PilW is a pilus assembly protein from the bacterial family Erwiniaceae, and the sequence used here may cover just one domain of it. The site is a mostly helical patch that mixes charged and polar side chains with leucines and a tyrosine.

The target sequence: MGKGFPLWLALLLLAGCHLSPQRNELANTRLQLGLDYLARDNLPAAQRNLQQAVALSPTDYRTQLAMARYFQRLEDQSAARQHYQKALLLAGQNRDVINNYGAFLCGLGQYDAAQQQFSKAAKIAENGALADAQENAGYCYLFAGEQHKARIALAEATQNANDKGAALLAEAERRFGKHEHEVSRLLLDIYQHSFAASAESLWLEIRFAALAQHPEGIKQAGEQLARNFPQSIQHQHYLANEY

The starting design, a 94-residue minibinder: MSRSELLQAVLDEVYVEVREQSRSGDPRVDRLYRRLQAVLRSGSPTSRERYRVLAAVVRNRAPNPRGWERARGKLRERYGPEVDRVFAEAAAEA

Here is the predicted structure of the unmutated complex.
């Protein structure tokens, strides 16, 4: 290299490197907007914003992961896999990438490969990683029709994180609303084995008792609502006979 | 591209620009940003809501008229000349 490299040119190169934070902020704005549209199933708006996010920050694993989820929603499995592989190259030890890729494989019916990803996520030394991976593995077992393995995995998740009980009840309620009563019952049973009754669990128990035409079960759970959760919205639903 | 989809695309680009301008701390720009955010983060905004917030942006673009004309030009280049009709409809919104 000759002596003709001027100092001001080196300063311009350094100044150029410091302008990346503004591009990163713009990419984050596009990413957030695109993910919001994806969550609302507005696929054209999701595509426009996510493509801009990727263009601005192609080496941010979050943009590649978001594109993967977009193509997964389109059922473009080849494009989804491509973007998951890019996200894995950029952040192969990131538990969000691993768990989302595992869920993608599970949806394809590649159950052994999905469970291998969840096992990998379970070994990450971060708080909650084991419980999240056990929860994901459990729901993949449910999708595969493996209810016994699902029960074991979901019960283990509740033992490793306090918030998994509330998550079980929320999913049991969602499944009940979809008339998936066998799975809803399974999730409620797991909750009842490890946790004290709540207004939410008693209300779901009442509706199961009503479905089974067991008036004694309705009465027992309703009395517990009245005694232990008198101010709950679930107690008001019981009093209004909304079962 | 439908008119509703074009309106949404225009609003997304306007939102990004107004968010960038809101970094200056100008209270007028911050109010526009928050109003745009509320409409865009709504689950199902009506076309009336979307045109009204775009109209508010059009009426309040005065701080940087040259920057605004460049932004409209880039939108027209990207999405075609119907962008001008979207802005005209926004300006006509009462």
């Amino acid at each position: 290299m000759g002596k003709g490299f001027p100092l001001w040119l080196a300063l311009l190169l350094l100044a150029g490197c410091h302008l990346s934070p503004q591009r990163n902020e713009l990419a984050n704005t596009r990413l957030q907007l695109g993910l919001d549209y994806l969550a609302r199933d507005n696929l054209p708006a999701a595509q426009r914003n996510l493509q801009q996010a990727v263009a601005l920050s192609p080496t941010d694993y979050r943009t590649q992961l978001a594109m993967a989820r977009y193509f997964q929603r389109l059922e473009d499995q080849s494009a989804a896999r491509q973007h998951y592989q890019k996200a894995l190259l950029l952040a192969g030890q990131n538990r969000d990438v691993i768990n989302n890729y595992g869920a993608f494989l599970c949806g394809l019916g590649q159950y052994d490969a999905a469970q291998q990803q969840f096992s990998k996520a379970a070994k990450i030394a971060e708080n909650g990683a084991l419980a999240d991976a056990q929860e994901n593995a459990g729901y993949c077992y449910l999708f595969a029709g493996e209810q016994h393995k699902a029960r074991i995995a979901l019960a283990e998740a509740t033992q490793n994180a306090n918030d998994k009980g509330a998550a079980l009840l929320a999913e049991a309620e969602r499944r009940f609303g979809k008339h998936e009563h066998e799975v809803s019952r399974l999730l409620l049973d797991i909750y009842q084995h490890s946790f004290a009754a709540s207004a939410e669990s008693l209300w779901l128990e009442i509706r199961f008792a009503a479905l089974a035409q067991h008036p004694e079960g309705i009465k027992q759970a309703g009395e517990q609502l009245a005694r232990n959760f008198p101010q709950s919205i679930q107690h008001q639903h019981y009093l209004a006979n909304e079962y | 591209m439908s008119r509703s989809e074009l309106l949404q695309a225009v609003l997304d680009e306007v939102y990004v620009e107004v968010r960038e301008q809101s970094r200056s701390g100008d209270p007028r720009v911050d109010r526009l940003y928050r109003r745009l955010q509320a409409v865009l983060r709504s689950g199902s905004p009506t076309s009336r809501e979307r045109y009204r917030v775009l109209a508010a942006v059009v009426r309040n673009r005065a701080p940087n008229p040259r920057g605004w004309e460049r932004a409209r030009g880039k939108l027209r280049e990207r999405y075609g000349p119907e962008v001008d009709r979207v802005f005209a409809e926004a300006a006509a919104e009462a």

All structures and binding changes here are computed, not measured. Each design is made from, and compared with, the best one so far, called the parent sequence. Substitutions are always in the binder.

At the start, the binder's first helix lies along the site, with acidic residues facing the target's Arg30 and Arg48. The end of its second helix and the following loop meet the target's Asp36 and Arg40.

The Ala9Lys/Val16Tyr/Ser42Tyr/Arg78Asn variant is predicted to bind far less tightly than the parent sequence. No reliable pose emerges. In the parent, Ala9 and Val16 rest against the target's Arg48 and Arg30, the backbone of Ser42 hydrogen bonds to its Arg40, and Arg78 grazes its Gln52. A lysine beside an arginine could be repelled, and the tyrosines could crowd the interface, but these effects can't be separated.

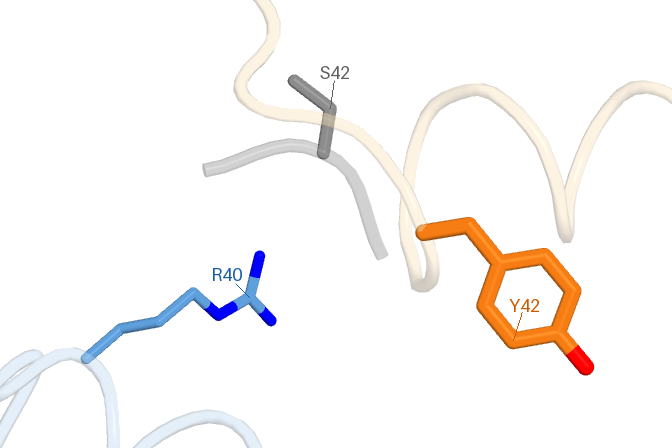
Ser42Tyr near target Arg40, overlaid on the parent's pose, with the old side chain gray, the new one orange and target residues blue. The close-ups each come from a single predicted structure, whose polar contacts are dashed; the description keeps to bonds found in a majority of the models.

Asp12Asn makes the binder stick much less tightly in the model. It leaves no dependable pose. Asp12, on the first helix, hydrogen bonds to the target's Tyr37 and Asn49 and forms a salt bridge with its Arg48. Asparagine is nearly the same size, so the loss probably reflects the missing charge or the swap of a hydrogen bond acceptor for a donor.

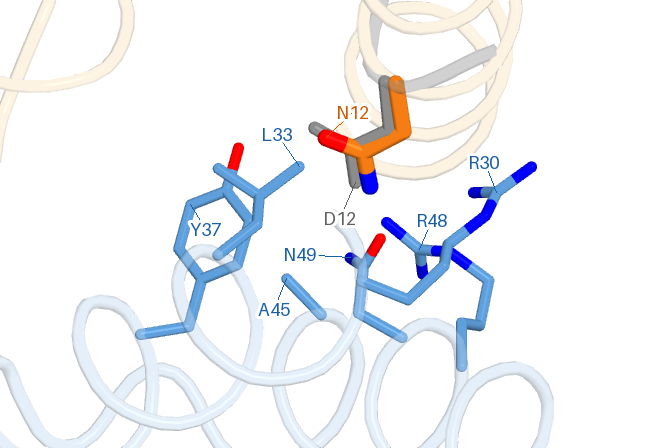
Asp12Asn overlaid on the parent's pose, near target Tyr37, Arg48 and Asn49.

For Glu5Asp/Asp12Val/Val16Asp/Leu40Asp, the predicted outcome is a large loss of affinity. The binder's placement is uncertain. Valine cannot make Asp12's polar contacts, which may be explanation enough. The design also shortens Glu5, a partner of the target's Arg48, and puts charges in place of Val16 and of Leu40, whose backbone bonds to the target's Arg40.

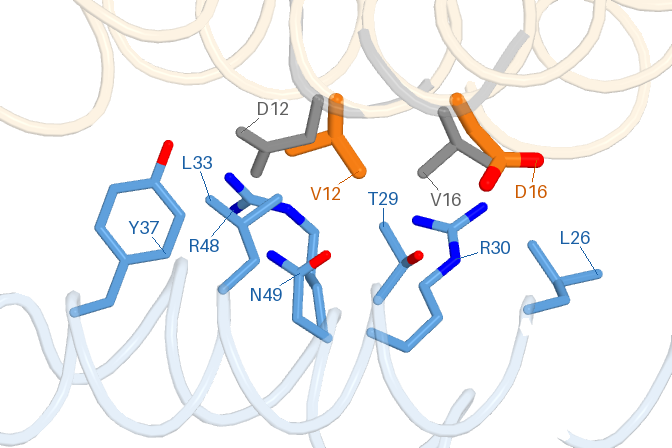
Asp12Val and Val16Asp overlaid on the parent's pose, near target Arg30, Tyr37 and Arg48.

Arg41Leu sends predicted affinity sharply down. The model cannot settle on a complex. Arg41, at the end of the second helix, lies against the target's Asp36 and forms a salt bridge with it. Leucine offers only nonpolar surface, presumably a poor match for a carboxylate.

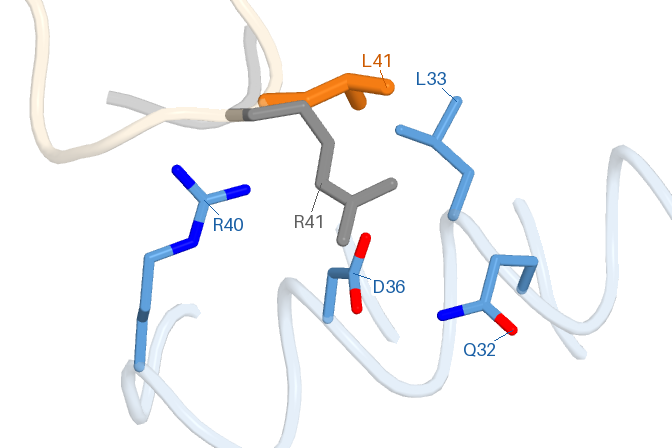
Arg41Leu overlaid on the parent's pose, near target Leu33 and Asp36.

With Gln8Glu/Arg23Ser/Gly43Pro/Gly67Val, the binder is expected to hold the target less firmly. Glu8 still leans on the target's Tyr37, but trades glutamine's hydrogen bond to that ring for one to Asn42 and a salt bridge with Arg48. Ser23 gives up the salt bridge to the target's Glu25. Positions 43 and 67 have little or no contact before or after, though replacing glycines can strain a backbone. Which change costs the most is unclear.

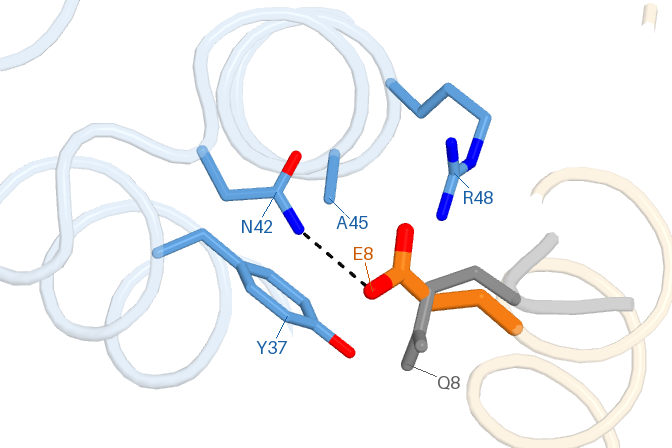
Gln8Glu beside target Tyr37, Asn42 and Arg48.

The complex with the Glu13Asp variant is predicted to be tighter than the parent's. Both acids form a salt bridge with the target's Arg30, so the shorter one may simply seat the first helix better. Elsewhere, binder Arg23 settles against the target's Glu25 and binder Arg78 hydrogen bonds to its Gln52, while Asp12 loses its bridge to the target's Arg48. This design becomes the parent sequence.

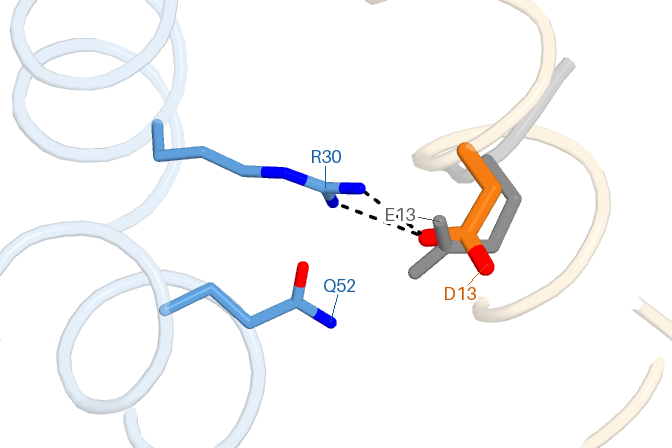
Glu13Asp with target Arg30 and Gln52.

Arg41Asn leaves the binder sticking far more weakly, according to the model. No trustworthy pose remains. Asparagine is polar, but short and neutral, and cannot replace the salt bridge to the target's Asp36. Since leucine fared similarly, the position seems to need arginine's charge, its reach or both.

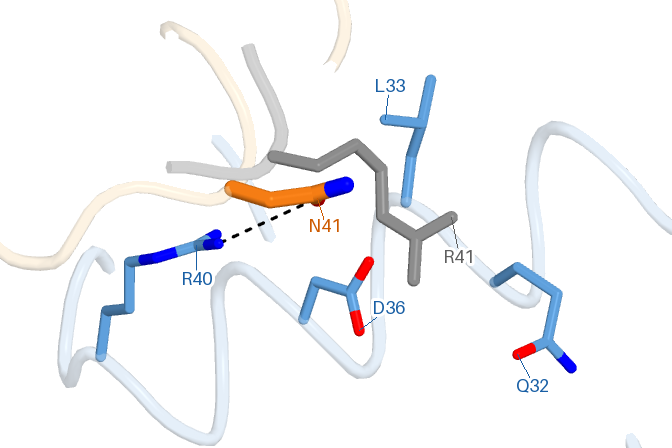
Arg41Asn near target Leu33 and Asp36.

For Gln8Glu/Glu20Leu/Ser44Arg/Gly67Glu, the prediction is a gain of affinity. Glu8 again reaches the target's Asn42 and Arg48. Where Glu20 only skimmed the surface, Leu20 nestles against the target's Gln22 and Leu26, plausibly helped by removing an acid near its Glu25. In the loop, Ser44 had no lasting contact, but Arg44 hydrogen bonds to the backbone of the target's Arg40. Position 67 stays out of the interface.

Nearby, Asp12 regains its bridge to the target's Arg48, Val16 meets its Leu26, and Arg19 pairs with its Glu25. No single substitution can take the credit, and all four carry forward into the new parent sequence.

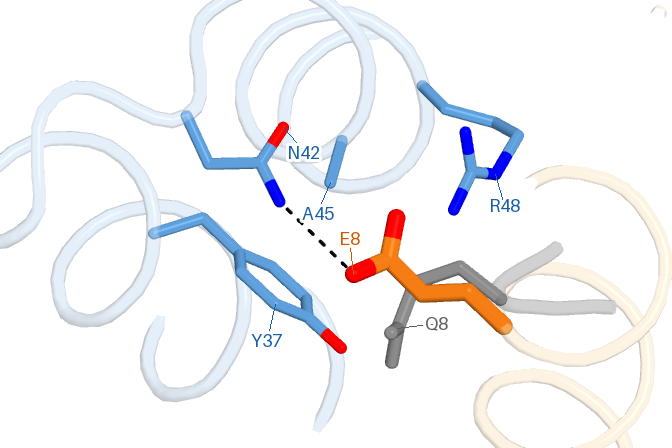
Gln8Glu with target Tyr37, Asn42 and Arg48.

Asp13Ile brings a steep drop in computed affinity. The model finds no convincing pose. Isoleucine cannot pair with the target's Arg30 as aspartate and glutamate both did, which suggests that this position needs an acid.

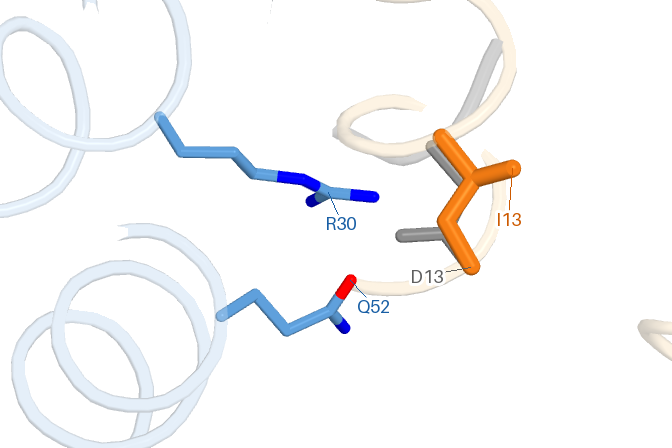
Asp13Ile overlaid on the parent's pose, near target Arg30 and Gln52.

With Arg23Lys, the binder is predicted to hold the target about as firmly as before. Lysine still lies against the target's Glu25, but the salt bridge goes and the pose shifts. This charge pair at the edge of the site appears to matter little. The parent sequence keeps Arg23.

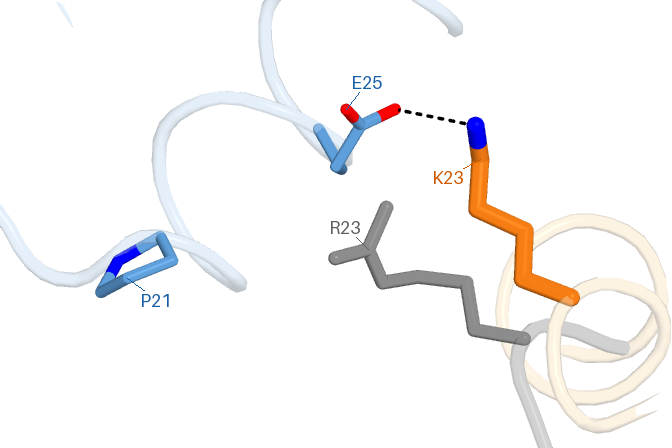
Arg23Lys beside target Pro21 and Glu25.

The Glu8Asp/Asp12Asn/Tyr15Gln/Tyr79Trp variant is expected to bind much less tightly than the parent. Its pose is unresolved. Asp12Asn was already costly alone and could account for this. In addition, Asp8 has less reach toward the target's Arg48, and Gln15 lacks the ring that covered its Thr29 and Leu33. Tyr79 had no persistent contact in the parent.

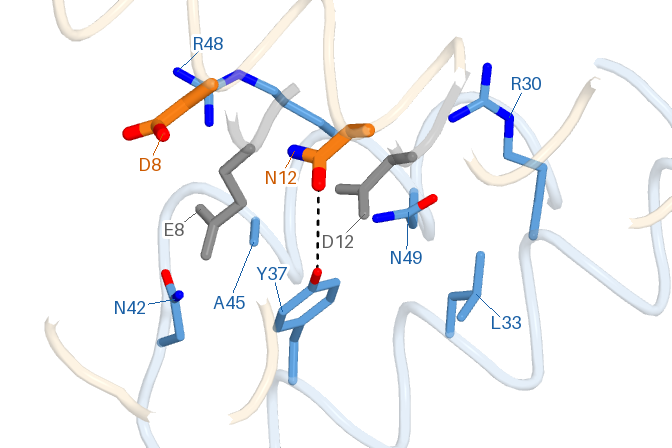
Asp12Asn and Glu8Asp near target Tyr37, Asn42, Arg48 and Asn49.

Ala9Ile/Asp13Glu/Tyr15Arg/Arg78Pro makes the modelled binder stick far less well. It yields no credible pose, so explanations are tentative. Isoleucine adds bulk against the target's Arg48, Glu13 undoes the earlier shortening, and Arg15 puts a charge where tyrosine met the target's Leu33. Proline removes a positive charge near the target's Arg30, but may disrupt the binder's fourth helix.

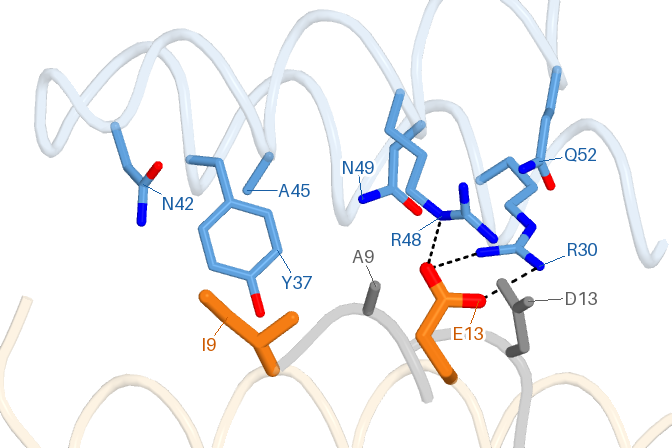
Asp13Glu and Ala9Ile near target Arg30 and Arg48.

For Arg78His, the predicted outcome is essentially no change in affinity. In the parent, Arg78 sits close to the like-charged Arg30 of the target. Histidine instead brushes the target's Gly4 in a shifted pose. Any repulsion relieved was apparently small or offset, and the parent sequence stands.

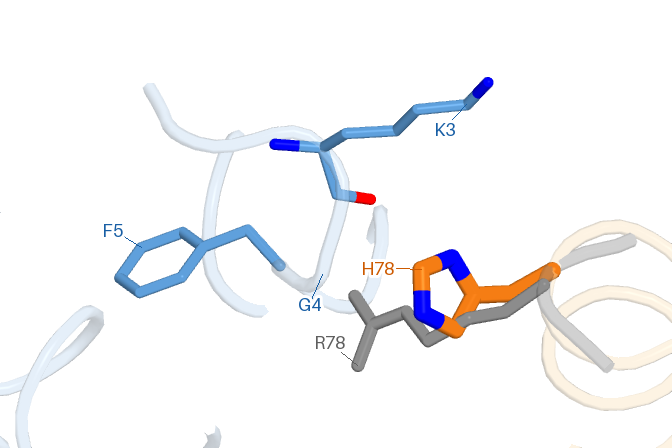
Arg78His near target Lys3, Gly4 and Phe5, with the parent overlaid on the new pose.

Tyr15Met/Leu40Arg/Gly43Lys/Arg44Ala pushes predicted affinity well down. Met15 keeps contact with the target's Leu33 but loses Thr29. The binder's new Arg40 keeps its backbone bond, touches the target's Leu33 and pairs with its Asp36, while binder Arg41 loses that salt bridge. Lys43 and Ala44 both lose hydrogen bonds to the target's Arg40, although binder Arg41 gains one through its backbone. Val16 also leaves the target's Leu26. The new charge pair seems only to replace an existing one as other contacts erode.

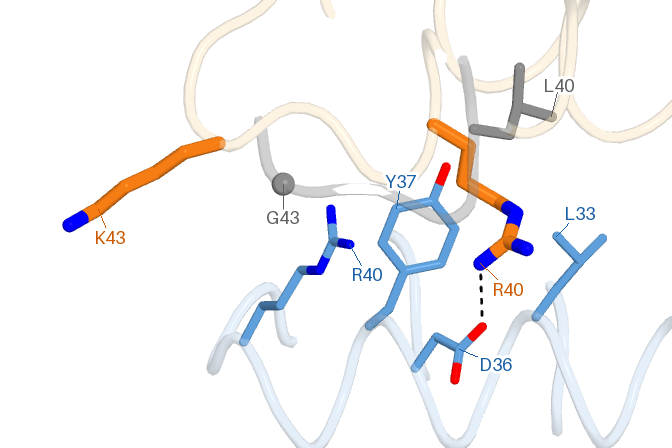
Leu40Arg and Gly43Lys near target Leu33, Asp36 and Arg40.

With Arg23Ser/Pro27Glu/Arg44Ser/Arg78Thr, the binder is expected to hold on about as firmly as the parent. None of the new residues keeps in steady touch with the target, and Pro27 did not either. The contacts with the target's Glu25 from position 23 and its Arg40 from position 44 disappear, as does the like-charge approach to its Arg30. These binder arginines look dispensable, though losses and gains could be cancelling. The parent is retained.

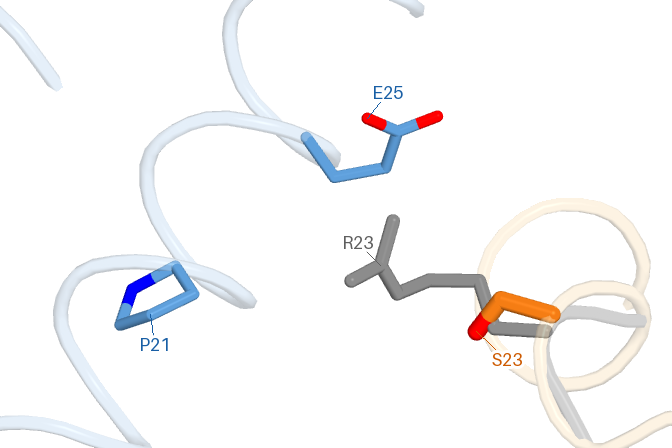
Arg23Ser near target Pro21 and Glu25.

The Glu8Gln/Asp13Glu/Leu20Glu/Arg78Thr variant is predicted to form a far weaker complex than the parent. Gln8 returns to hydrogen bonding with the target's Tyr37, giving up Asn42 and Arg48. Glu13 still pairs with the target's Arg30, Glu20 only grazes its Gln22 and Leu26, and Asp12 loses contact with its Leu33. Thr78 makes no lasting contact and was tolerated in the previous design, so the three reversions to starting residues are the likelier cause.

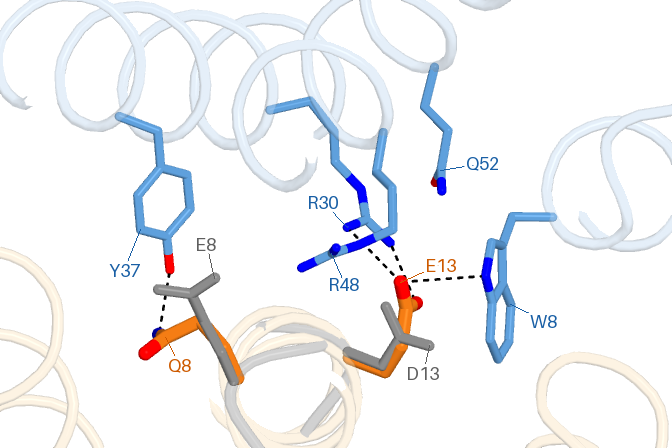
Glu8Gln and Asp13Glu near target Arg30, Tyr37 and Arg48, with the parent overlaid on the new pose.

The best design overall is Gln8Glu/Glu13Asp/Glu20Leu/Ser44Arg/Gly67Glu. It is predicted to bind far more tightly than the start, with a confidently modelled interface.

Its sequence: MSRSELLEAVLDDVYVEVRLQSRSGDPRVDRLYRRLQAVLRSGRPTSRERYRVLAAVVRNRAPNPREWERARGKLRERYGPEVDRVFAEAAAEA

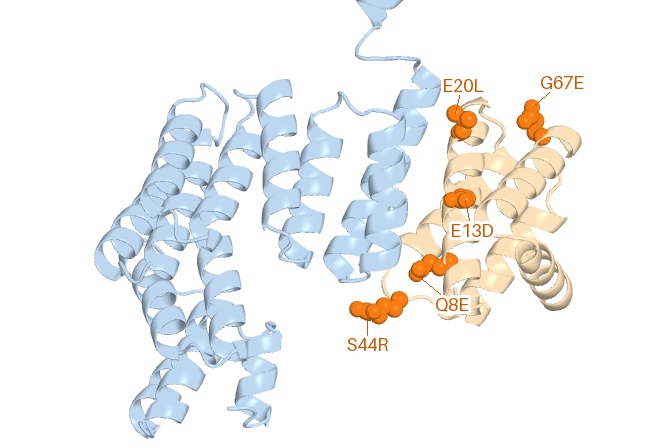
The final complex, with the target pale blue, the binder pale orange and side chains that differ from the start as orange spheres.

For this target, the predictions favor a helix carrying short acids, backed by a long basic side chain from its neighbor. The clearest preferences are binder Asp12 for the target's Tyr37, Arg48 and Asn49, Asp13 for its Arg30, and Arg41 for its Asp36. Every design that removes one of these charges loses heavily in predicted affinity, and at position 13 aspartate does better than glutamate.

With less certainty, since they changed only in groups, the predictions favor Glu8 toward the target's Arg48, a small residue at position 9, and Tyr15, Val16 and Leu20 packing along the target's surface from Gln22 to Leu33. Binder positions 23, 44 and 78 appear more forgiving. Beyond neutralizing the key charges, the changes to be wary of are adding bulk or charge at positions 9 and 16, removing the ring at 15, and replacing Gly43 in the loop that meets the target's Arg40.